Researcher: The site on this probable chemoreceptor glutamine deamidase, CheD from Methanomicrobiaceae, is mostly loops, with greasy side chains lying among exposed backbone and positive charges. A binder has to cover the greasy parts while compensating any polar group it takes out of water.

The target is: MDKKNTSGSQGSNVGIGDFKTGNTQISSIGLGSCVAFILYDRKQKTGGLAHVMLPESNGRSERPAKFADTAVPHLIHEMEKSGSSRQNLSAYLVGGASMFQQFKGNLDIGKRNVIALKHCLDEHHIYLESEDIGGTSGRSVLFYPEDGGKICIRRADGKCYDL

The starting design, an 84-residue minibinder, is: NKEKIKKIVKRFFKELDDLKDDEEEDLLITFYQLLEEYHFEFKKFSKAEKQEAIKLFYKELKERGYSEEEIKILLDMLKNVLNN

The predicted pose of the binder on its target:
Amino acid sequence: MDKKNTSGSQGSNVGIGDFKTGNTQISSIGLGSCVAFILYDRKQKTGGLAHVMLPESNGRSERPAKFADTAVPHLIHEMEKSGSSRQNLSAYLVGGASMFQQFKGNLDIGKRNVIALKHCLDEHHIYLESEDIGGTSGRSVLFYPEDGGKICIRRADGKCYDL
Amino acid sequence: NKEKIKKIVKRFFKELDDLKDDEEEDLLITFYQLLEEYHFEFKKFSKAEKQEAIKLFYKELKERGYSEEEIKILLDMLKNVLNN
């Protein structure tokens, strides 16, 4: 995805339906009903983040990180390509809020995304270490594989904390 | 300033175009989820900036050929997000 890496930090943000793996900071800004699905390998000090938008791909394969059911196996595979063993991976989920429930199109997509991700993690035997999901406040997440896998959360209501 | 608002709206619609999978059902869902993602920026808008954003959203939707009925629905979503 990156055309050129001159500083190493400009391409750290993961947009809707995208993913990134590596050993440097990875972020996902403005999570509403989307979920940041994070994997961390403590031994390799590497991680991955997928910005999941919808629970089910329904056979679509072009953007595997966009859907919970494809994002989980895809990100695991990407971590394994970098040398991880899936037994060493810990998962984290951030997001899945219902920010504007008064809209007619509000189908509680956040809850559905979380349920689908948890189901897929269980199917693939990936340990879910921690989560910050649901509610009505949007979140942004900064993930630091190089700093022990630290996950910092910024909420739309102004609260900031580590997961 | 109007140039800041124009830049934000253009970025929104670039992302919308990139994310659309299904024209009718995915449009409403995709538009809503992008509004959620952009709420951090929208919260900072003044009243005048909100009015400018509504005008620019209308222009972008019209240029993409959406019906007046579709535009009304989408702008009602935007106005609700801008005011909350």

Modeller: All the structures and outcomes here are computed predictions, and none is an experimental measurement. Each variant is made from the best design so far, the baseline, and compared with it.

Researcher: Does E37Y, in the binder's second helix, make the association less stable?

Modeller: No, the predicted association becomes more stable. The glutamate lies against target I16 and G30. Tyrosine keeps both, reaches target I29 and H51, and hydrogen-bonds to target N13, although binder F40 loses some contacts. An aromatic ring probably suits this partly nonpolar patch better than a carboxylate, which is costly to pull out of water. E37Y joins the baseline.

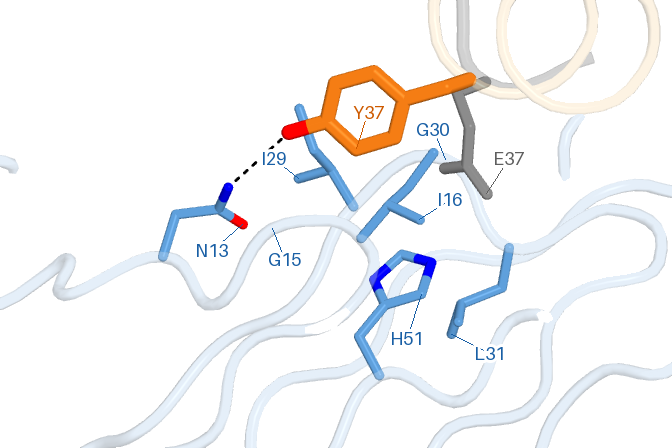
E37Y beside target N13, I16, I29, G30 and H51, with the old side chain gray, the new one orange and target residues blue. In every panel, a dashed line is a polar contact in that particular model; the text goes by what most predictions agree on, which may be fewer bonds.

Researcher: After L19V, in the first helix, does binding go down?

Modeller: No, predicted binding stays level. Valine retains leucine's contacts with target I16 and M53 and adds target R63. The hydrogen bond to target K66 comes from the binder's backbone and survives too. A smaller hydrophobic residue seems sufficient, but the baseline keeps L19.

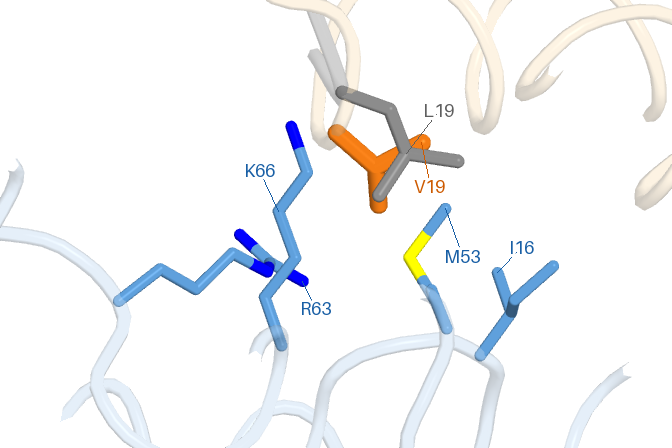
L19V with target I16, M53, R63 and K66.

Researcher: Should H39L, in the second helix, be considered a gain-of-binding variant?

Modeller: No, it is predicted to lose binding. Histidine rests against target M99 and F100, whereas leucine only grazes M99. A salt bridge from binder D21 to target K66 also disappears. The flat ring may fit this loop better than a branched chain does, even a greasier one. H39 stays.

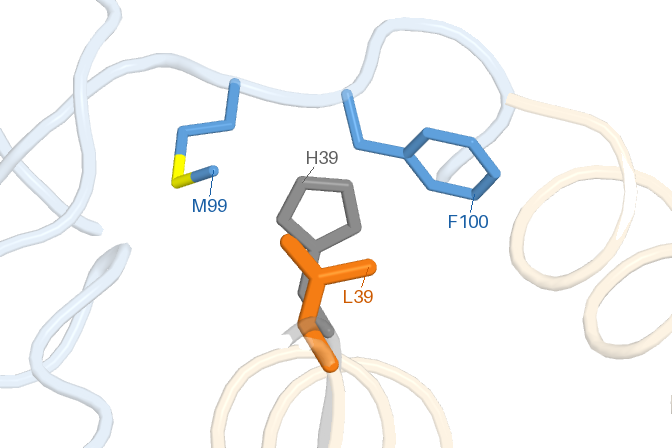
H39L with target M99 and F100.

Researcher: Is E36N, in the same helix, harmful or helpful?

Modeller: Very harmful, according to the prediction. The glutamate nestles against target G32, S33, M99 and F100, hydrogen-bonding to both the side chain and backbone of S33. With asparagine, the binder cannot be placed reliably, so there are no new contacts to interpret. The mutation changes both length and charge, and either could matter.

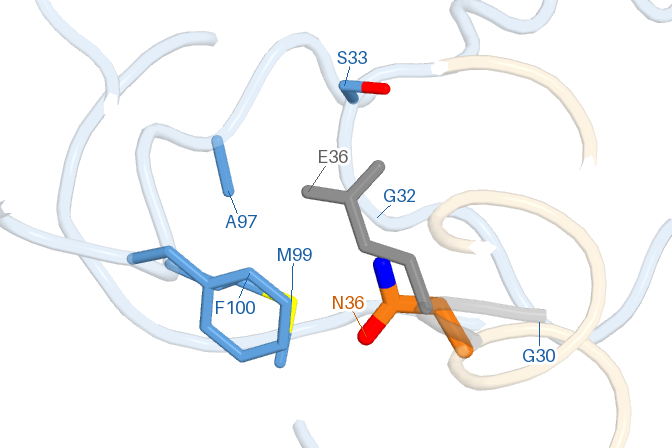
E36N with target G32, S33, M99 and F100.

Researcher: Does N84S, at the binder's C-terminus, destabilize the complex?

Modeller: No, computed stability is about the same. Asparagine and serine each touch target F100, which suggests that this contact does not need the amide. The baseline is unchanged.

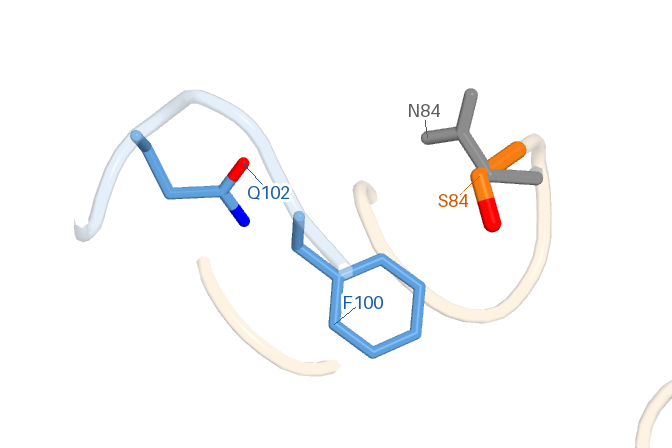
N84S with target F100 and Q102.

Researcher: Does binding drop after E36D?

Modeller: Yes, predicted binding drops sharply, and no trustworthy bound arrangement emerges. Aspartate keeps the negative charge but is one methylene shorter, so charge alone is not enough. The likely explanation is that the carboxylate needs glutamate's reach to hydrogen-bond with target S33 while the helix stays seated.

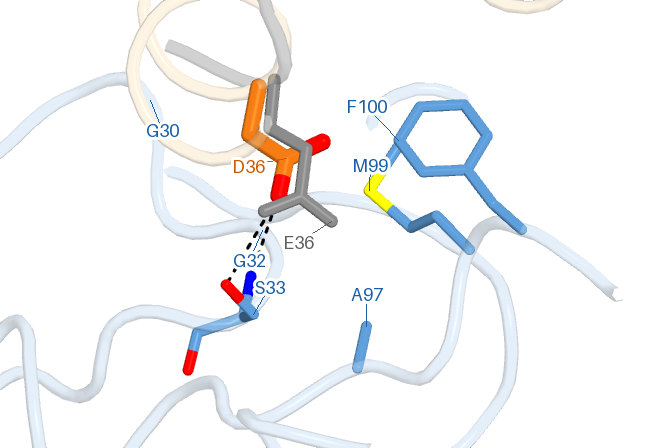
E36D with target G32, S33, A97 and M99.

Researcher: Does E36R count as a gain-of-binding variant?

Modeller: No, the prediction is a large loss, and the binder's placement is again uncertain. Arginine has length, but it ends in a bulky, positive group that donates hydrogen bonds. It presumably cannot replace glutamate as an acceptor beside target S33. The baseline keeps E36.

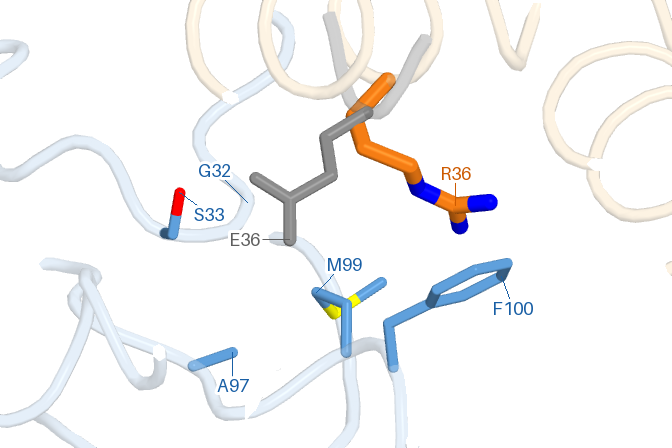
E36R with target G32, S33, M99 and F100.

Researcher: Does L34N, also in the second helix, help or harm?

Modeller: It harms predicted binding. Both side chains only brush target I16, so direct contact explains little. Elsewhere, binder Y37 loses target G30 and binder D21 loses its salt bridge to target K66, while binder F40 gains target G138, R139 and R155. Asparagine favors helices less than leucine does and may alter how this one sits. L34 stays.

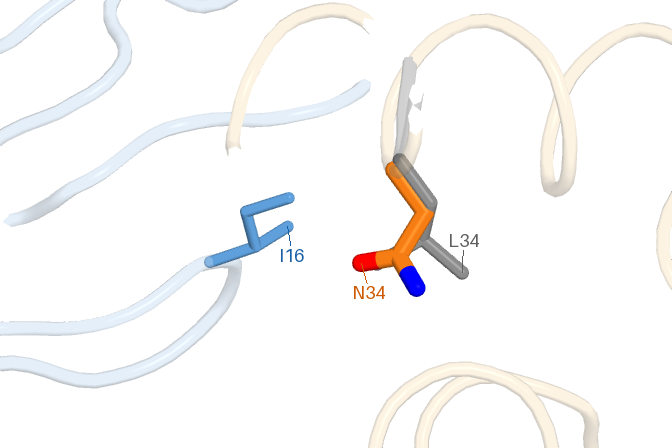
L34N with target I16.

Researcher: Does Y37R make the association less stable?

Modeller: Yes, the modelled association is less stable. Arginine still meets target I16 and hydrogen-bonds to the backbone of target I29. However, it gives up tyrosine's packing against target I29, G30 and H51, and the hydrogen bond to target N13. A new salt bridge between binder D18 and target R63 does not make up the difference. Tyrosine outperforms residues of either charge here, plausibly through its broad ring, and remains in the baseline.

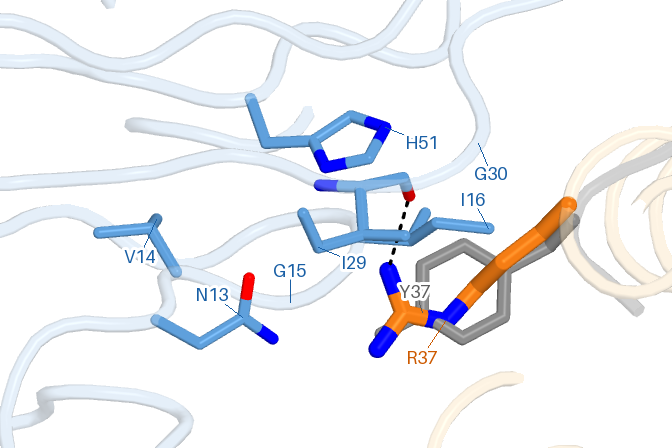
Y37R with target N13, I16, I29, G30 and H51.

Researcher: After Y32E, in the second helix, does binding fall?

Modeller: No, it holds level in the prediction. Tyrosine lies against target F100, F103 and L107, while glutamate only skims the two phenylalanines. Packing also lapses between binder E36 and target S33, and between binder N84 and target F100. The contacts do not explain why these losses cost so little. The baseline retains Y32.

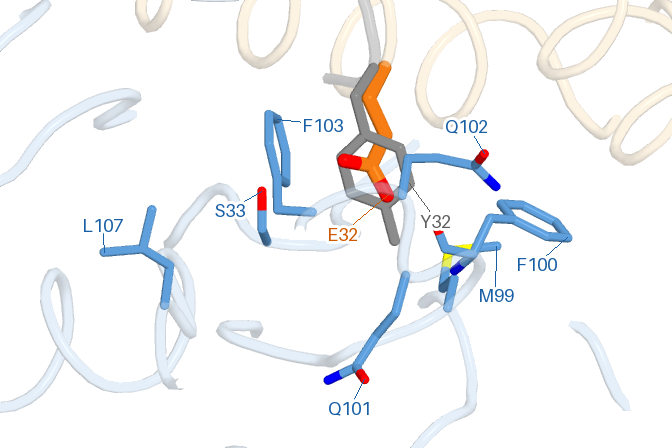
Y32E with target F100, F103 and L107.

Researcher: Is F40K, further along that helix, a gain-of-binding variant?

Modeller: No, the predicted effect is neutral. In this baseline the phenylalanine has no persistent target contact, and lysine finds none either, which may be why such different chemistry is tolerated. Binder Y32 and M77 pick up target Q102, and M77 leaves target F103. The mutation is not carried forward.

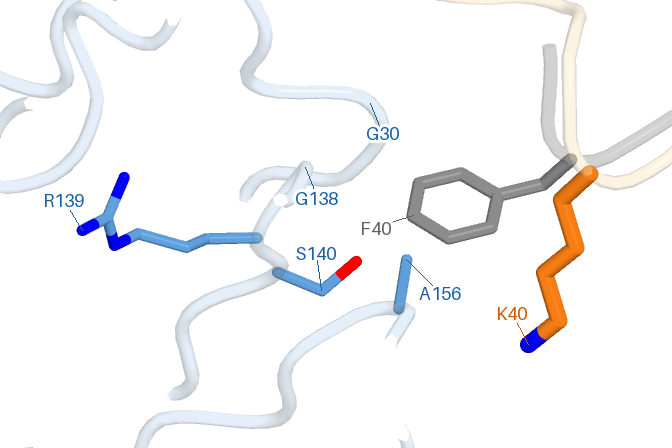
F40K with target G30, G138, R139 and A156.

Researcher: Is Q33I, in the second helix, harmful or helpful?

Modeller: Helpful, by a large predicted margin. Glutamine touches target C34 and M53 and hydrogen-bonds to target S33 and the backbone of M53. Isoleucine keeps only the packing against M53. Nearby, new hydrogen bonds form from binder Y32 to the backbone of target Q101, and from binder E36 to that of target M99. Y32 also gains target Q102, while binder Y37 loses its bond to target N13 and binder M77 leaves target F103.

A buried amide's hydrogen bonds may barely repay the cost of shedding water. Isoleucine avoids that cost, suits a methionine neighbor, and perhaps lets adjacent residues settle better against the target loop. Q33I joins E37Y in the baseline.

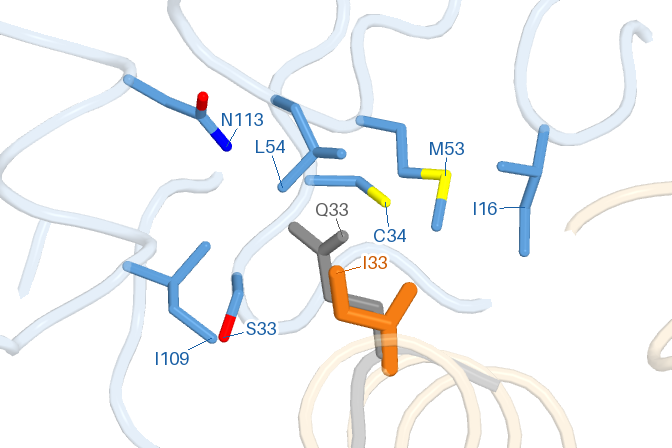
Q33I with target S33, C34, M53 and I109.

Researcher: Does V9A, in the first helix, make the complex less stable?

Modeller: No, predicted stability is much the same. Neither residue engages the target consistently, so trimming the side chain removes nothing evident from the interface. V9 stays.

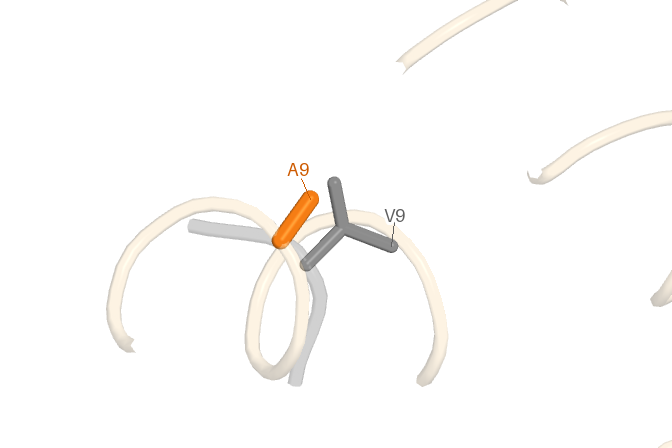
V9A, with no target residue close enough to be drawn.

Researcher: Does binding go down with V81A, in the fourth helix?

Modeller: No, it is expected to stay level. Alanine still touches target F100, as valine does, so a methyl group seems adequate for this contact. The baseline keeps V81.

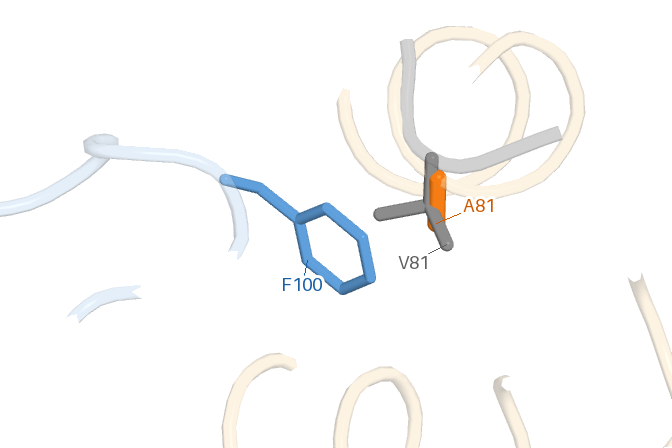
V81A with target F100.

Researcher: Should E25N, in the loop before the second helix, be called a gain-of-binding variant?

Modeller: No, computed binding is about unchanged. Glutamate forms salt bridges with target R60 and K66, while asparagine has no lasting partner on the target. Surface ion pairs often contribute little because water competes for both charges, and that may apply here. E25 stays.

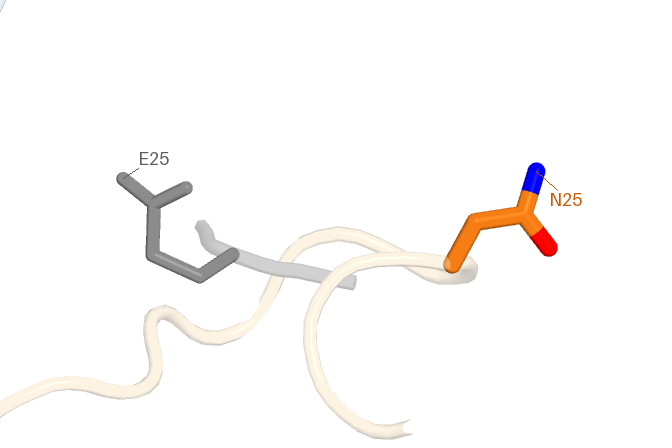
E25N, with the old binder laid onto the new pose and no target residue close enough to be drawn.

Researcher: Is D18M, in the first helix, helpful or harmful?

Modeller: Neither, as modelled. Aspartate makes only glancing contact with target R63, and so does methionine. The position seems too peripheral for the lost charge or added hydrophobic surface to matter, and the baseline stands.

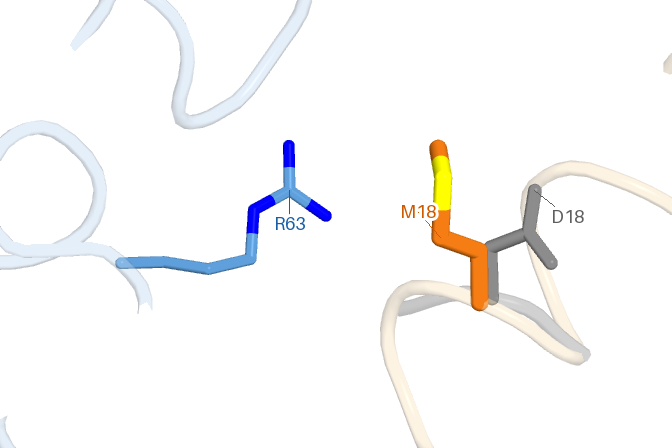
D18M with target R63.

Researcher: Does K43L, in the second helix, weaken the association?

Modeller: No, its predicted stability is about the same. Lysine hydrogen-bonds to the backbone of target A156, whereas leucine's side chain cannot and just brushes that residue. The bond appears dispensable, but replacing K43 brings no advantage, so it stays.

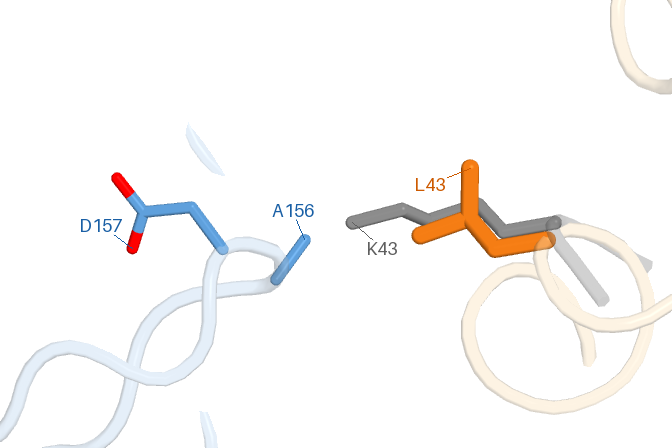
K43L with target A156 and D157.

Researcher: After Y32S, does binding go down?

Modeller: Yes, predicted binding goes down. Serine still touches target F100 and F103, but loses target Q102 and tyrosine's hydrogen bonds to the backbone of target F100 and Q101. Binder E36 also loses its bond to target M99, binder H39 parts from F100, and binder M77 from Q102. New contacts from binder L28, L35 and F40 do not compensate.

Serine may be too short to support the network along this loop. Since glutamate is tolerated here, albeit in the baseline before Q33I, the result does not show that a ring is essential. Y32 stays.

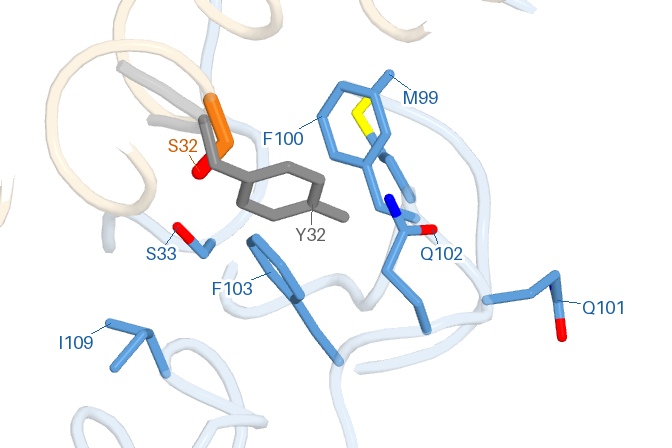
Y32S with target M99, F100, Q101, Q102 and F103.

Researcher: Which design is best overall?

Modeller: The one carrying E37Y and Q33I. It is predicted to bind far better than the starting design, and its interface is modelled with confidence.

Its sequence is: NKEKIKKIVKRFFKELDDLKDDEEEDLLITFYILLEYYHFEFKKFSKAEKQEAIKLFYKELKERGYSEEEIKILLDMLKNVLNN

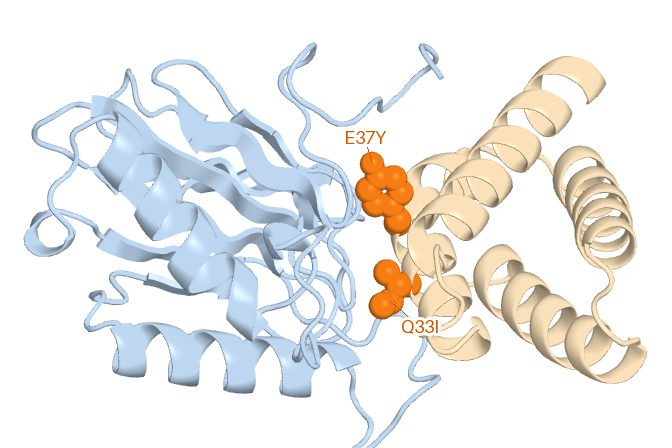
The whole final complex, with the target pale blue, the binder pale orange and the side chains changed by Q33I and E37Y as orange spheres.

Researcher: What does this target want from a binder?

Modeller: The predictions favor an interface carried by the binder's second helix, with a precisely placed carboxylate among nonpolar and aromatic neighbors. That means glutamate at position 36 to bond with target S33 and the backbone of target M99, isoleucine at 33 against target M53, and tyrosine at 37 across target I16, I29, G30 and H51. They also favor keeping binder H39 and Y32 along the loop around target F100, and binder L34 despite its slight contact.

Binder positions 9, 18, 19, 25, 40, 43, 81 and 84 each tolerate the one substitution tried, with no clear predicted gain. The changes to avoid are asparagine at 34, serine at 32, leucine at 39, glutamate or arginine at 37 and, above all, shortening E36 or reversing its charge.